Side-chain requirements for a nanobody against a Firehammervirus polysaccharide deacetylase

The site on the Firehammervirus polysaccharide deacetylase posed a mixed chemical problem. Its helices and loops presented carboxylates beside leucine, proline, tyrosine and histidine side chains, so a binder had to cover nonpolar surface without leaving charged groups deprived of partners. Every structure and binding effect described here was computed rather than measured.

Target sequence: MSEIIMIHEVNDKVLKAVESLDPDSIITFDDGLYTQFHYRSHFALFKRVIFFVNPSIICESSEKQSKEYIQCYNAHKKAFKGCFENYMTLDQIQQISRENMYNFEIGSHSYNHKYFKDSKSLIKDIQDSLDFFENHNIPIKSFCFPYNQDSRKPHFIQAVKLKFKDLDIFGNNRVPIESKF

Starting nanobody sequence: EVQLVESGGGVVQPGGSLRLSCAASGFTISDYAMYWYRQAAGIERELIAAIRSTGIIAYVDSVKGRFTISRDNSENTMYLQMNSLRAEDTGLYYCARRNNFKDLSQLSDNVISWGQGTLVTVSS

Predicted structure:
Amino acid sequence: MSEIIMIHEVNDKVLKAVESLDPDSIITFDDGLYTQFHYRSHFALFKRVIFFVNPSIICESSEKQSKEYIQCYNAHKKAFKGCFENYMTLDQIQQISRENMYNFEIGSHSYNHKYFKDSKSLIKDIQDSLDFFENHNIPIKSFCFPYNQDSRKPHFIQAVKLKFKDLDIFGNNRVPIESKF
Amino acid sequence: EVQLVESGGGVVQPGGSLRLSCAASGFTISDYAMYWYRQAAGIERELIAAIRSTGIIAYVDSVKGRFTISRDNSENTMYLQMNSLRAEDTGLYYCARRNNFKDLSQLSDNVISWGQGTLVTVSS
């Protein structure tokens, strides 16, 4: 039976855990961290691999990108202060979107990585992300709730499904990779 | 010292077969995830097959049904049996081992140890 796996930063423990996963598993990455791009080849043999990214925290250029390991929480703190050095660049995201032989795809993590107070603001932010990806020729088939917000506001799931009928919806329906350590 | 030596490459006609070998030394092959990669001219290496330490095997879609990865633990050797070869399979074939690393402050290419490669040419 396939599972849906949630991963943030990629480190040695994650890479070891991947060795025991069923290849029919769906791999999902949140936030668009650079370690996901760097180690992406280790995930190439799964049924479906989705990189959920937020346009607002895409790293501006390869010259500004940090290639140091960082935990997701610390990368987010830097992003809140306007430093996106630990995230993928647009070129890297576009490269992933073209690697169909590995079953890789890009998904929307909304435009801004926010905790949304109502479904209207969430839906607008999702639409902004879809417009961004369309403008850059990145196909999107899926959306994942930032902060797994669907766990605390499950009525948002129906609102998103009604507005975006062709999107696969992800969030709290995933198993953290840490549970496989 | 970890060493991986590929062999068995050559020139073959479309539809033909080749068997690649990856002789490993300096470690026990069954303790590690082992990979086959290939590299066509002008592009990055692509992963095509894996056999994990658990014995779980996986392939990219483009080689499923044509290629078979295996290992012989008594010979400390991994194999790639390639059948129904196509022109698009031409390239330099590498075996690889995933390294363990413990320093989370480093993002480096030494995550994987590589062999030198063996050339496969599929031409009529």
């Amino acid at each position: 039976m396939s599972e849906i796996i949630m991963i943030h930063e990629v480190n040695d423990k994650v890479l070891k855990a991947v060795e025991s996963l069923d290849p029919d598993s769906i791999i999902t990455f949140d936030d668009g961290l650079y370690t996901q791009f760097h180690y992406r080849s280790h995930f190439a043999l799964f049924k479906r691999v989705i990189f959920f990214v937020n346009p607002s925290i895409i790293c501006e250029s390869s010259e500004k990108q940090s290639k140091e390991y960082i935990q997701c929480y610390n990368a987010h703190k830097k992003a809140f202060k306007g430093c996106f050095e630990n995230y993928m660049t647009l070129d890297q995201i576009q490269q992933i979107s073209r690697e169909n032989m590995y079953n890789f795809e890009i998904g929307s993590h909304s435009y801004n990585h926010k905790y949304f107070k109502d479904s209207k603001s969430l839906i607008k932010d999702i639409q902004d992300s879809l417009d961004f990806f369309e403008n850059h020729n990145i196909p999107i088939k899926s959306f994942c709730f930032p902060y797994n917000q669907d766990s605390r506001k499950p009525h948002f799931i129906q609102a998103v499904k009604l507005k975006f009928k062709d999107l696969d919806i992800f969030g709290n329906n995933r198993v953290p990779i840490e549970s496989k350590f | 010292e970890v060493q991986l030596v590929e062999s068995g490459g050559g020139v073959v006609q479309p539809g033909g077969s080749l068997r690649l070998s990856c002789a490993a030394s300096g470690f026990t092959i069954s303790d590690y995830a082992m990979y086959w990669y290939r590299q066509a001219a002008g592009i990055e290496r692509e992963l095509i097959a894996a056999i994990r330490s658990t014995g779980i095997i996986a392939y990219v879609d483009s080689v499923k049904g044509r290629f078979t990865i295996s290992r012989d633990n008594s010979e400390n050797t991994m194999y790639l049996q390639m059948n129904s070869l196509r022109a698009e399979d031409t390239g330099l074939y590498y075996c690889a081992r995933r390294n363990n690393f413990k320093d989370l402050s480093q993002l480096s290419d030494n995550v994987i140890s590589w062999g030198q490669g063996t050339l496969v040419t599929v031409s009529s």

Residues were numbered sequentially along each chain, not by an antibody convention. In the starting model, the nanobody's CDR1 and CDR2 loops gathered around target E19, while R98 of CDR3 formed salt bridges with target D12 and E19. Further along CDR3, L107 lay among target Y34, H38, Y39 and Y69, and the framework rested on target L45 and Y102. Each mutant was made from, and compared with, the best design so far.

1. A58Q replaced a CDR2 alanine that lay against target P23 and L45. The mutant was predicted to associate about as readily as the starting design and was not kept. Glutamine retained both contacts and added a hydrogen bond to the backbone of target L45, whose benefit may have been offset by the cost of desolvating the amide.

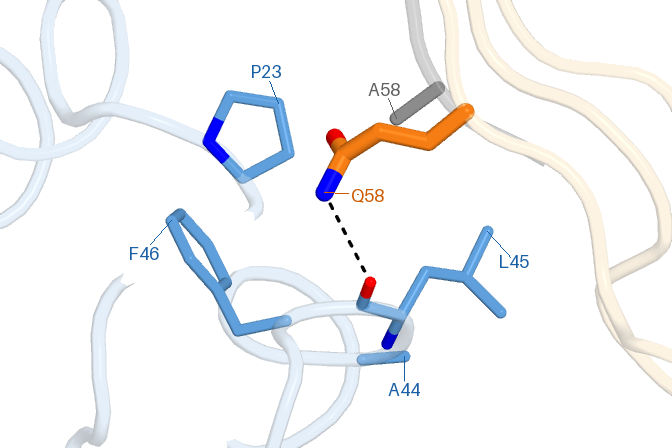
A58Q beside target P23, A44, L45 and F46, with the old side chain gray, the new one orange and target residues blue. These views use one predicted model apiece and draw its polar contacts as dashes; the description keeps to bonds found in a majority of the models.

2. S108L altered a CDR3 serine that only grazed target H38. The substitution was computed to be roughly affinity-neutral and was set aside. L108 made a backbone hydrogen bond with target H38, while binder Y37 gained a hydrogen bond to target S41 and binder E46 met target Y102. None of these involved the leucine side chain, which may explain why its bulk added little.

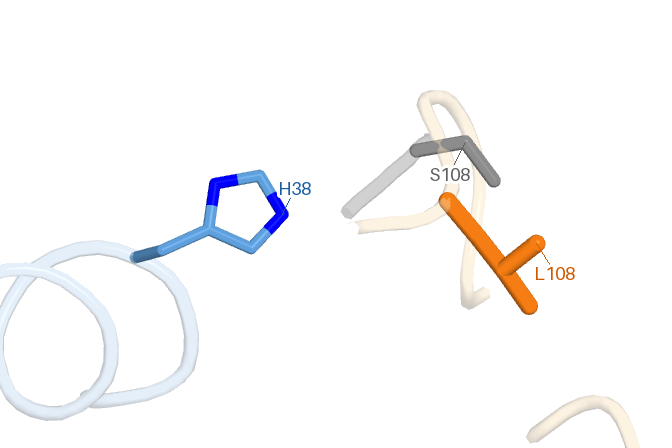
S108L beside target H38.

3. D109G removed a CDR3 aspartate that also brushed target H38. Binding was expected to persist essentially unchanged, and aspartate stayed. Glycine had no stable partner. Binder R52, T54 and F101 gained contacts with target V18, E19 and K16, respectively, while binder V111 lost target Y39, suggesting a rearrangement without net benefit.

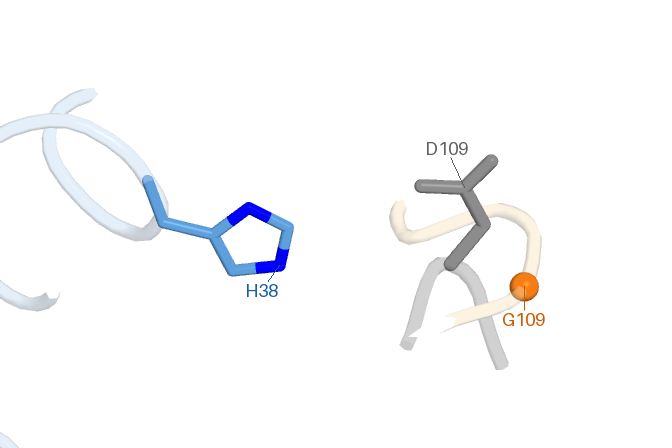
D109G beside target H38.

4. R52N shortened a CDR2 arginine that rested on target E19. The mutant was predicted to associate far less readily and was discarded. It had no reliable pose from which to read contacts, but asparagine plausibly lacked the reach to cover the glutamate.

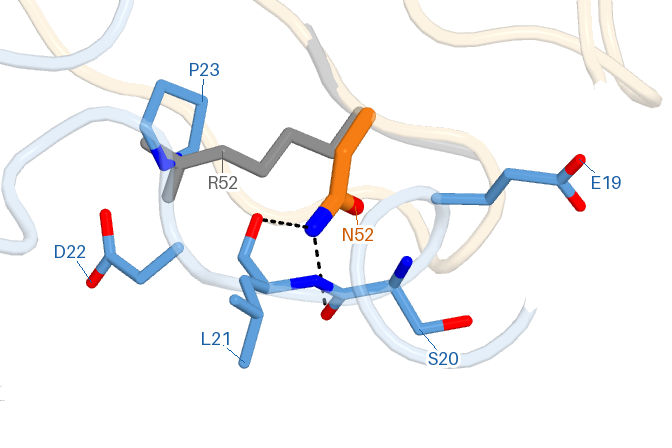
R52N near target E19 through P23, with the old binder laid onto the new pose.

5. A33V enlarged a CDR1 alanine in contact with target E19. It was modelled as about affinity-neutral and was not adopted. Valine kept that contact, and binder R52 and R98 gained hydrogen bonds to the backbones of target V18 and L15, respectively. In this setting, the extra methyl groups apparently fitted without helping.

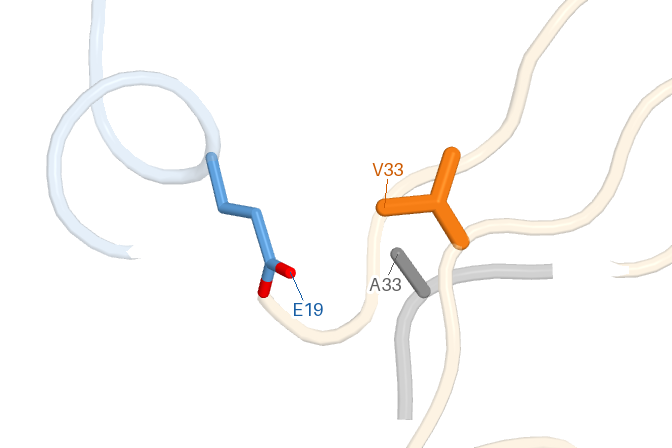
A33V beside target E19.

6. A33M and S108R together replaced the alanine against target E19 and the serine at the edge of target H38. Binding was expected to weaken, and neither was kept. The complex could not be modelled with confidence. Methionine may have crowded the glutamate, or arginine may have suited the histidine poorly, but the two effects could not be separated.

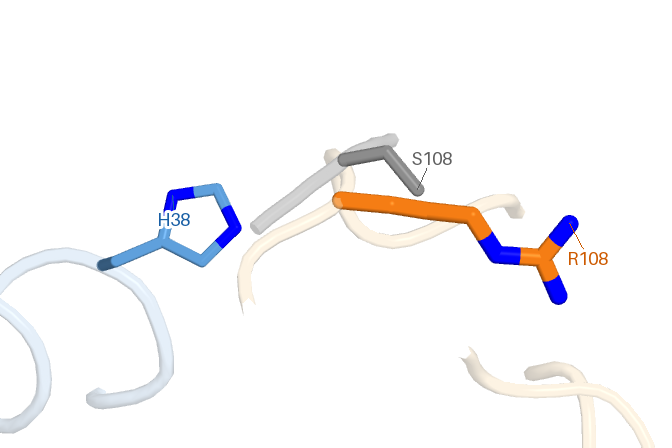
S108R beside target H38.

7. R52Y and I112F introduced aromatic rings where arginine met target E19 and a CDR3 isoleucine met target H42. The mutant was predicted to associate more readily and became the best design so far. Both rings kept their predecessors' partners. Their broad faces may have packed more effectively, although neither substitution could be credited alone. A positive charge at position 52 was evidently dispensable.

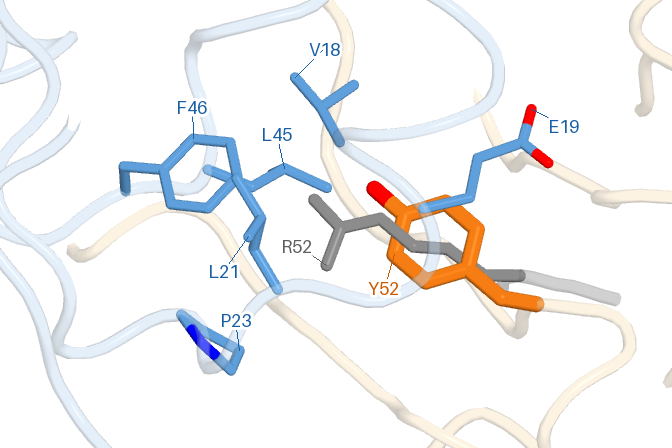
R52Y among target V18, E19, L21, P23, L45 and F46.

8. I57L and F101W changed a CDR2 isoleucine that skimmed target P23 and a CDR3 phenylalanine that met target D12 through packing and a backbone hydrogen bond. The pair was computed to be approximately affinity-neutral and was not retained. L57 remained peripheral, while W101 touched target D12, L15 and Y39 but lost the hydrogen bond. Binder Y35 and S108 gained hydrogen bonds with target E19 and Y39, respectively, so gains and losses may have balanced.

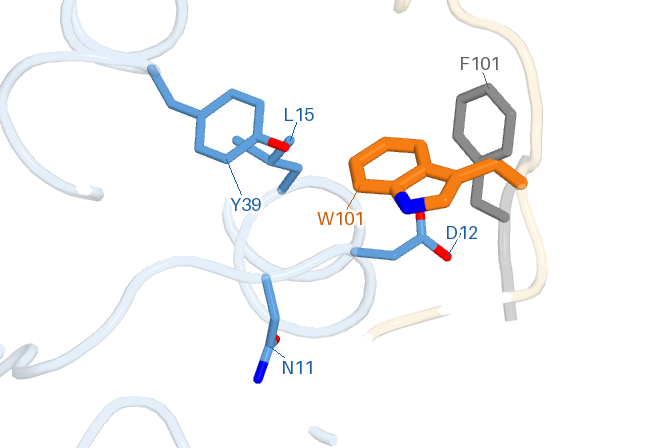
F101W among target N11, D12, L15 and Y39.

9. A33V again replaced the alanine against target E19, now in a binder carrying Y52 and F112. Binding was expected to weaken sharply, and alanine stayed. No dependable pose emerged. Because valine had been tolerated earlier, a likely explanation was that rigid Y52, which shared the same glutamate, left less room than flexible arginine had.

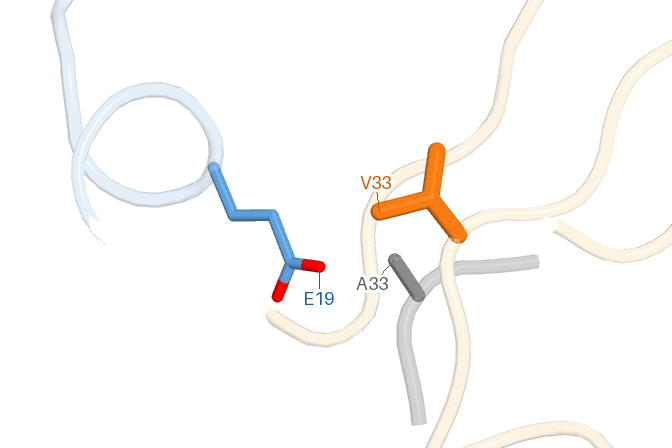
A33V beside target E19.

10. A58I placed a branched side chain where alanine touched target P23 and L45. The mutant was predicted to associate far less readily and was dropped. Its placement on the target was uncertain. Branching close to the backbone may have caused a clash that glutamine could bend away from, although glutamine had been tested in a different background.

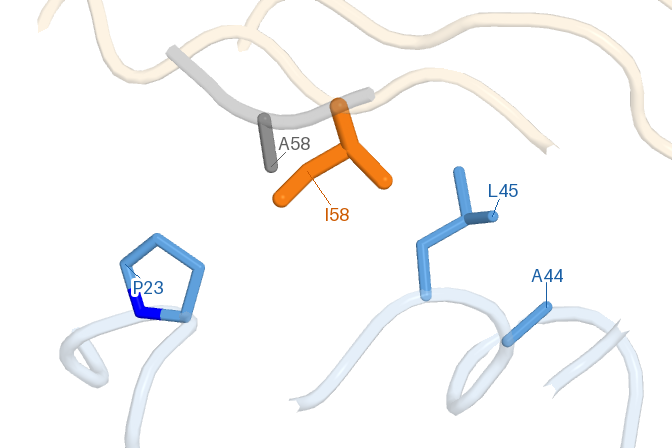
A58I beside target P23, A44 and L45.

11. Y52A removed the ring lying on target E19. The substitution was modelled as strongly affinity-reducing, so tyrosine remained. No trustworthy contacts could be assigned. Together with R52N, the result suggested that this position needed a side chain long enough to extend across the glutamate.

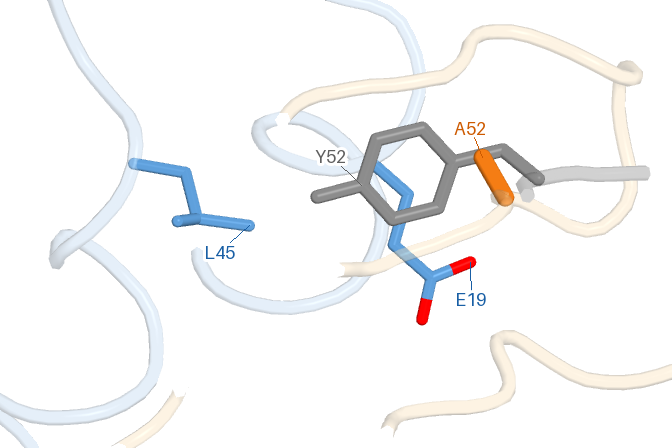
Y52A beside target E19 and L45.

12. A33N put an amide in place of the alanine adjoining target E19. Binding was expected to weaken greatly, and the mutant was rejected. Its binding geometry was unresolved, but failure with both valine and asparagine in this background pointed to limited space more than to polarity.

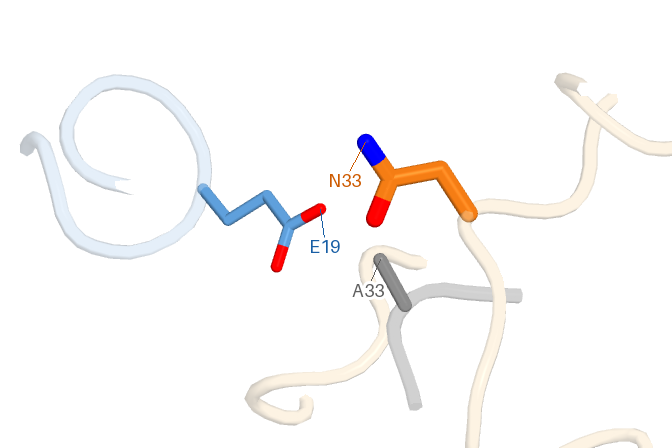
A33N beside target E19.

13. I56V trimmed one carbon from a CDR2 isoleucine that covered target S20 and P23. The mutant was predicted to associate much less readily, and isoleucine was kept. The full side chain may have been needed to reach this surface, though without a credible pose the size of the loss remained unexplained.

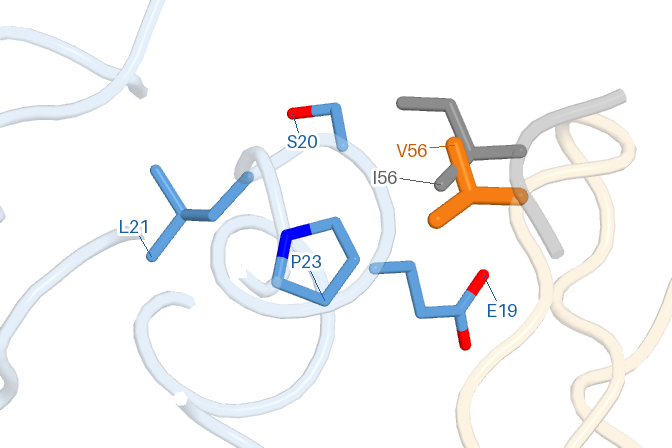
I56V beside target E19, S20, L21 and P23.

14. V111L lengthened a CDR3 valine that leaned on target Y39. It was computed to be affinity-enhancing and was carried forward. Leucine retained target Y39 and also reached target H42, probably because its longer hydrocarbon chain filled space between the two rings.

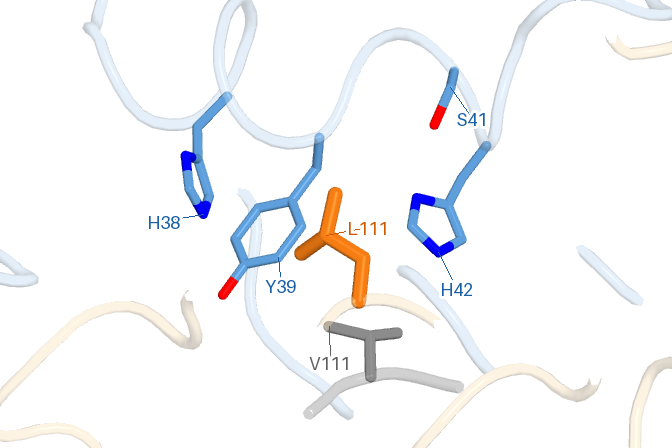
V111L among target H38, Y39, S41 and H42.

15. F112H exchanged the phenylalanine on target H42 for a smaller, polar ring. Binding was expected to strengthen, and this mutant became the best design so far. H112 made only glancing contact with target H42, so added packing did not explain the gain. With binder L111 now touching that histidine, a large hydrophobic neighbor may have become unnecessary.

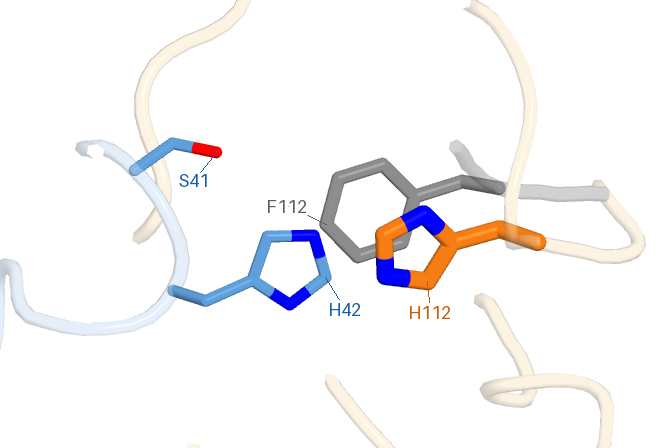
F112H beside target S41 and H42.

16. Y52H and L107H replaced the tyrosine on target E19 and the CDR3 leucine nestled among target Y34, T35, H38, K67, E68 and Y69. The mutant was predicted to associate far less readily and was discarded. It could not be placed reliably. Histidine may have been too short at position 52, too polar for the largely aromatic pocket around position 107, or both.

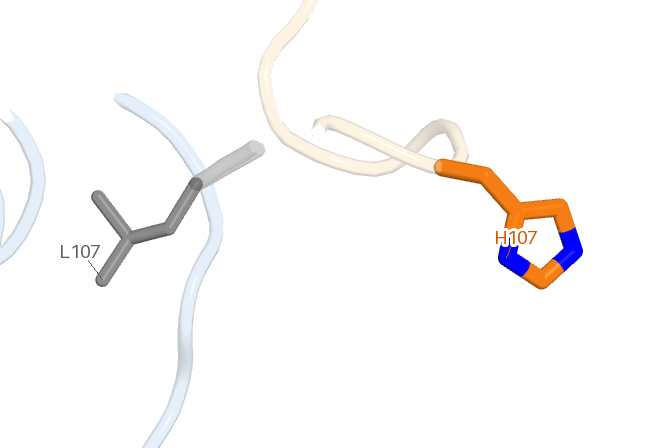
L107H, with the old binder laid onto the new pose and no target residue near enough to be drawn.

17. N110D introduced a negative charge at a CDR3 position with no persistent target contact. It was modelled as affinity-enhancing and was adopted. Aspartate likewise had no steady partner, and binder A33 lost contact with target E19. The contacts did not explain the improvement, which might have reflected loop conformation or longer-range electrostatics.

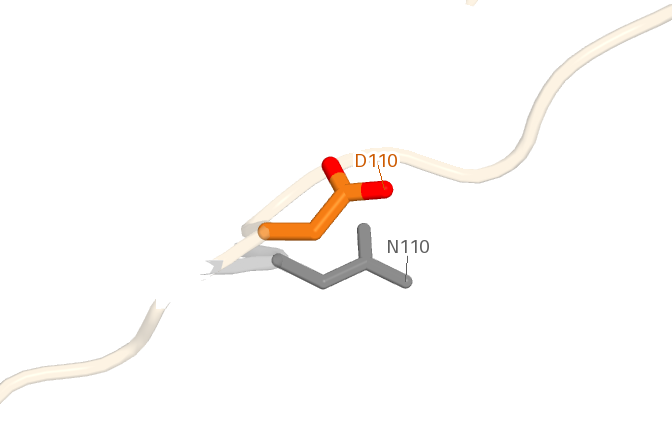
N110D, with no target residue near enough to be drawn.

18. A58S and Q106Y changed the alanine against target P23 and L45 and a CDR3 glutamine without a stable target partner. Binding was expected to weaken substantially, and neither was kept. S58 preserved both contacts, Y106 found no lasting ones, and binder R98 gained packing against target H42. These contacts offered no clear cause, although a hydroxyl against nonpolar surface or a disturbed CDR3 could have contributed.

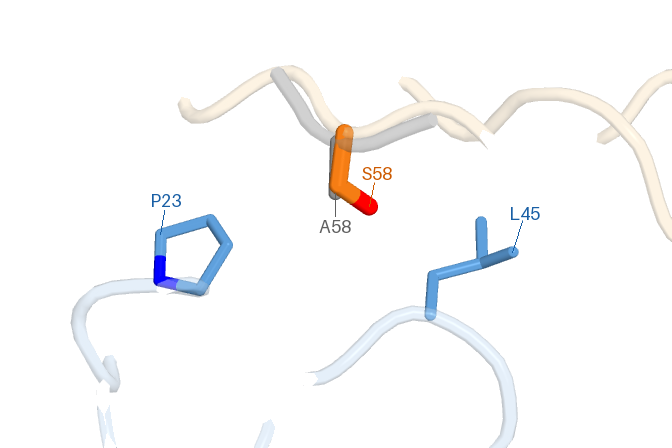
A58S beside target P23 and L45.

The best design overall was mutant 17, which carried R52Y, N110D, V111L and I112H relative to the start. It was predicted to bind far better than the starting nanobody, and its interface was modelled with confidence.

Final sequence: EVQLVESGGGVVQPGGSLRLSCAASGFTISDYAMYWYRQAAGIERELIAAIYSTGIIAYVDSVKGRFTISRDNSENTMYLQMNSLRAEDTGLYYCARRNNFKDLSQLSDDLHSWGQGTLVTVSS

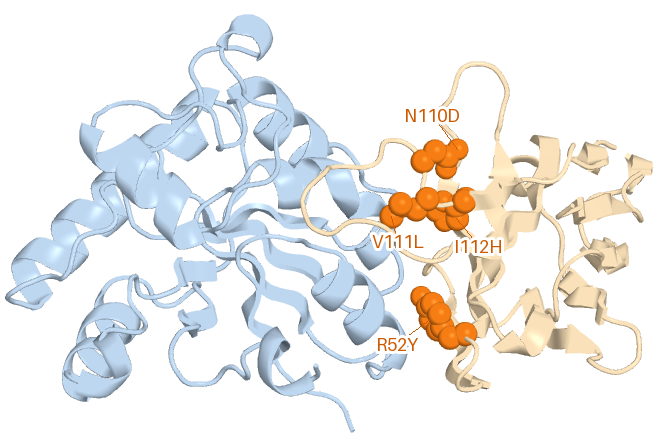
The final complex, with the target pale blue, the binder pale orange and side chains that differ from the start as orange spheres.

Taken together, the predictions favored a binder that covered target E19 with a long or broad side chain at position 52, tyrosine in the best design, while R98 supplied a salt bridge. Nearby, they favored binder I56 against target S20 and P23, and alanine at positions 33 and 58. In CDR3, F101 lay on target D12, L15 and K16, L107 occupied the tyrosine-rich pocket, and S108 made backbone hydrogen bonds with target H38 and Y39. Leucine was preferred at binder position 111 to span target Y39 and H42, flanked by aspartate at 110 and histidine at 112. Framework residues E46, L47 and V60 extended the interface around target Y102.

The predictions disfavored shortening binder positions 52 or 56, branching at 58, and enlarging 33 once Y52 was present. They also argued against the pairs Y52H with L107H and A58S with Q106Y. Extra hydrogen bonds repeatedly brought no predicted advantage, whereas small differences in side-chain size and shape often mattered greatly.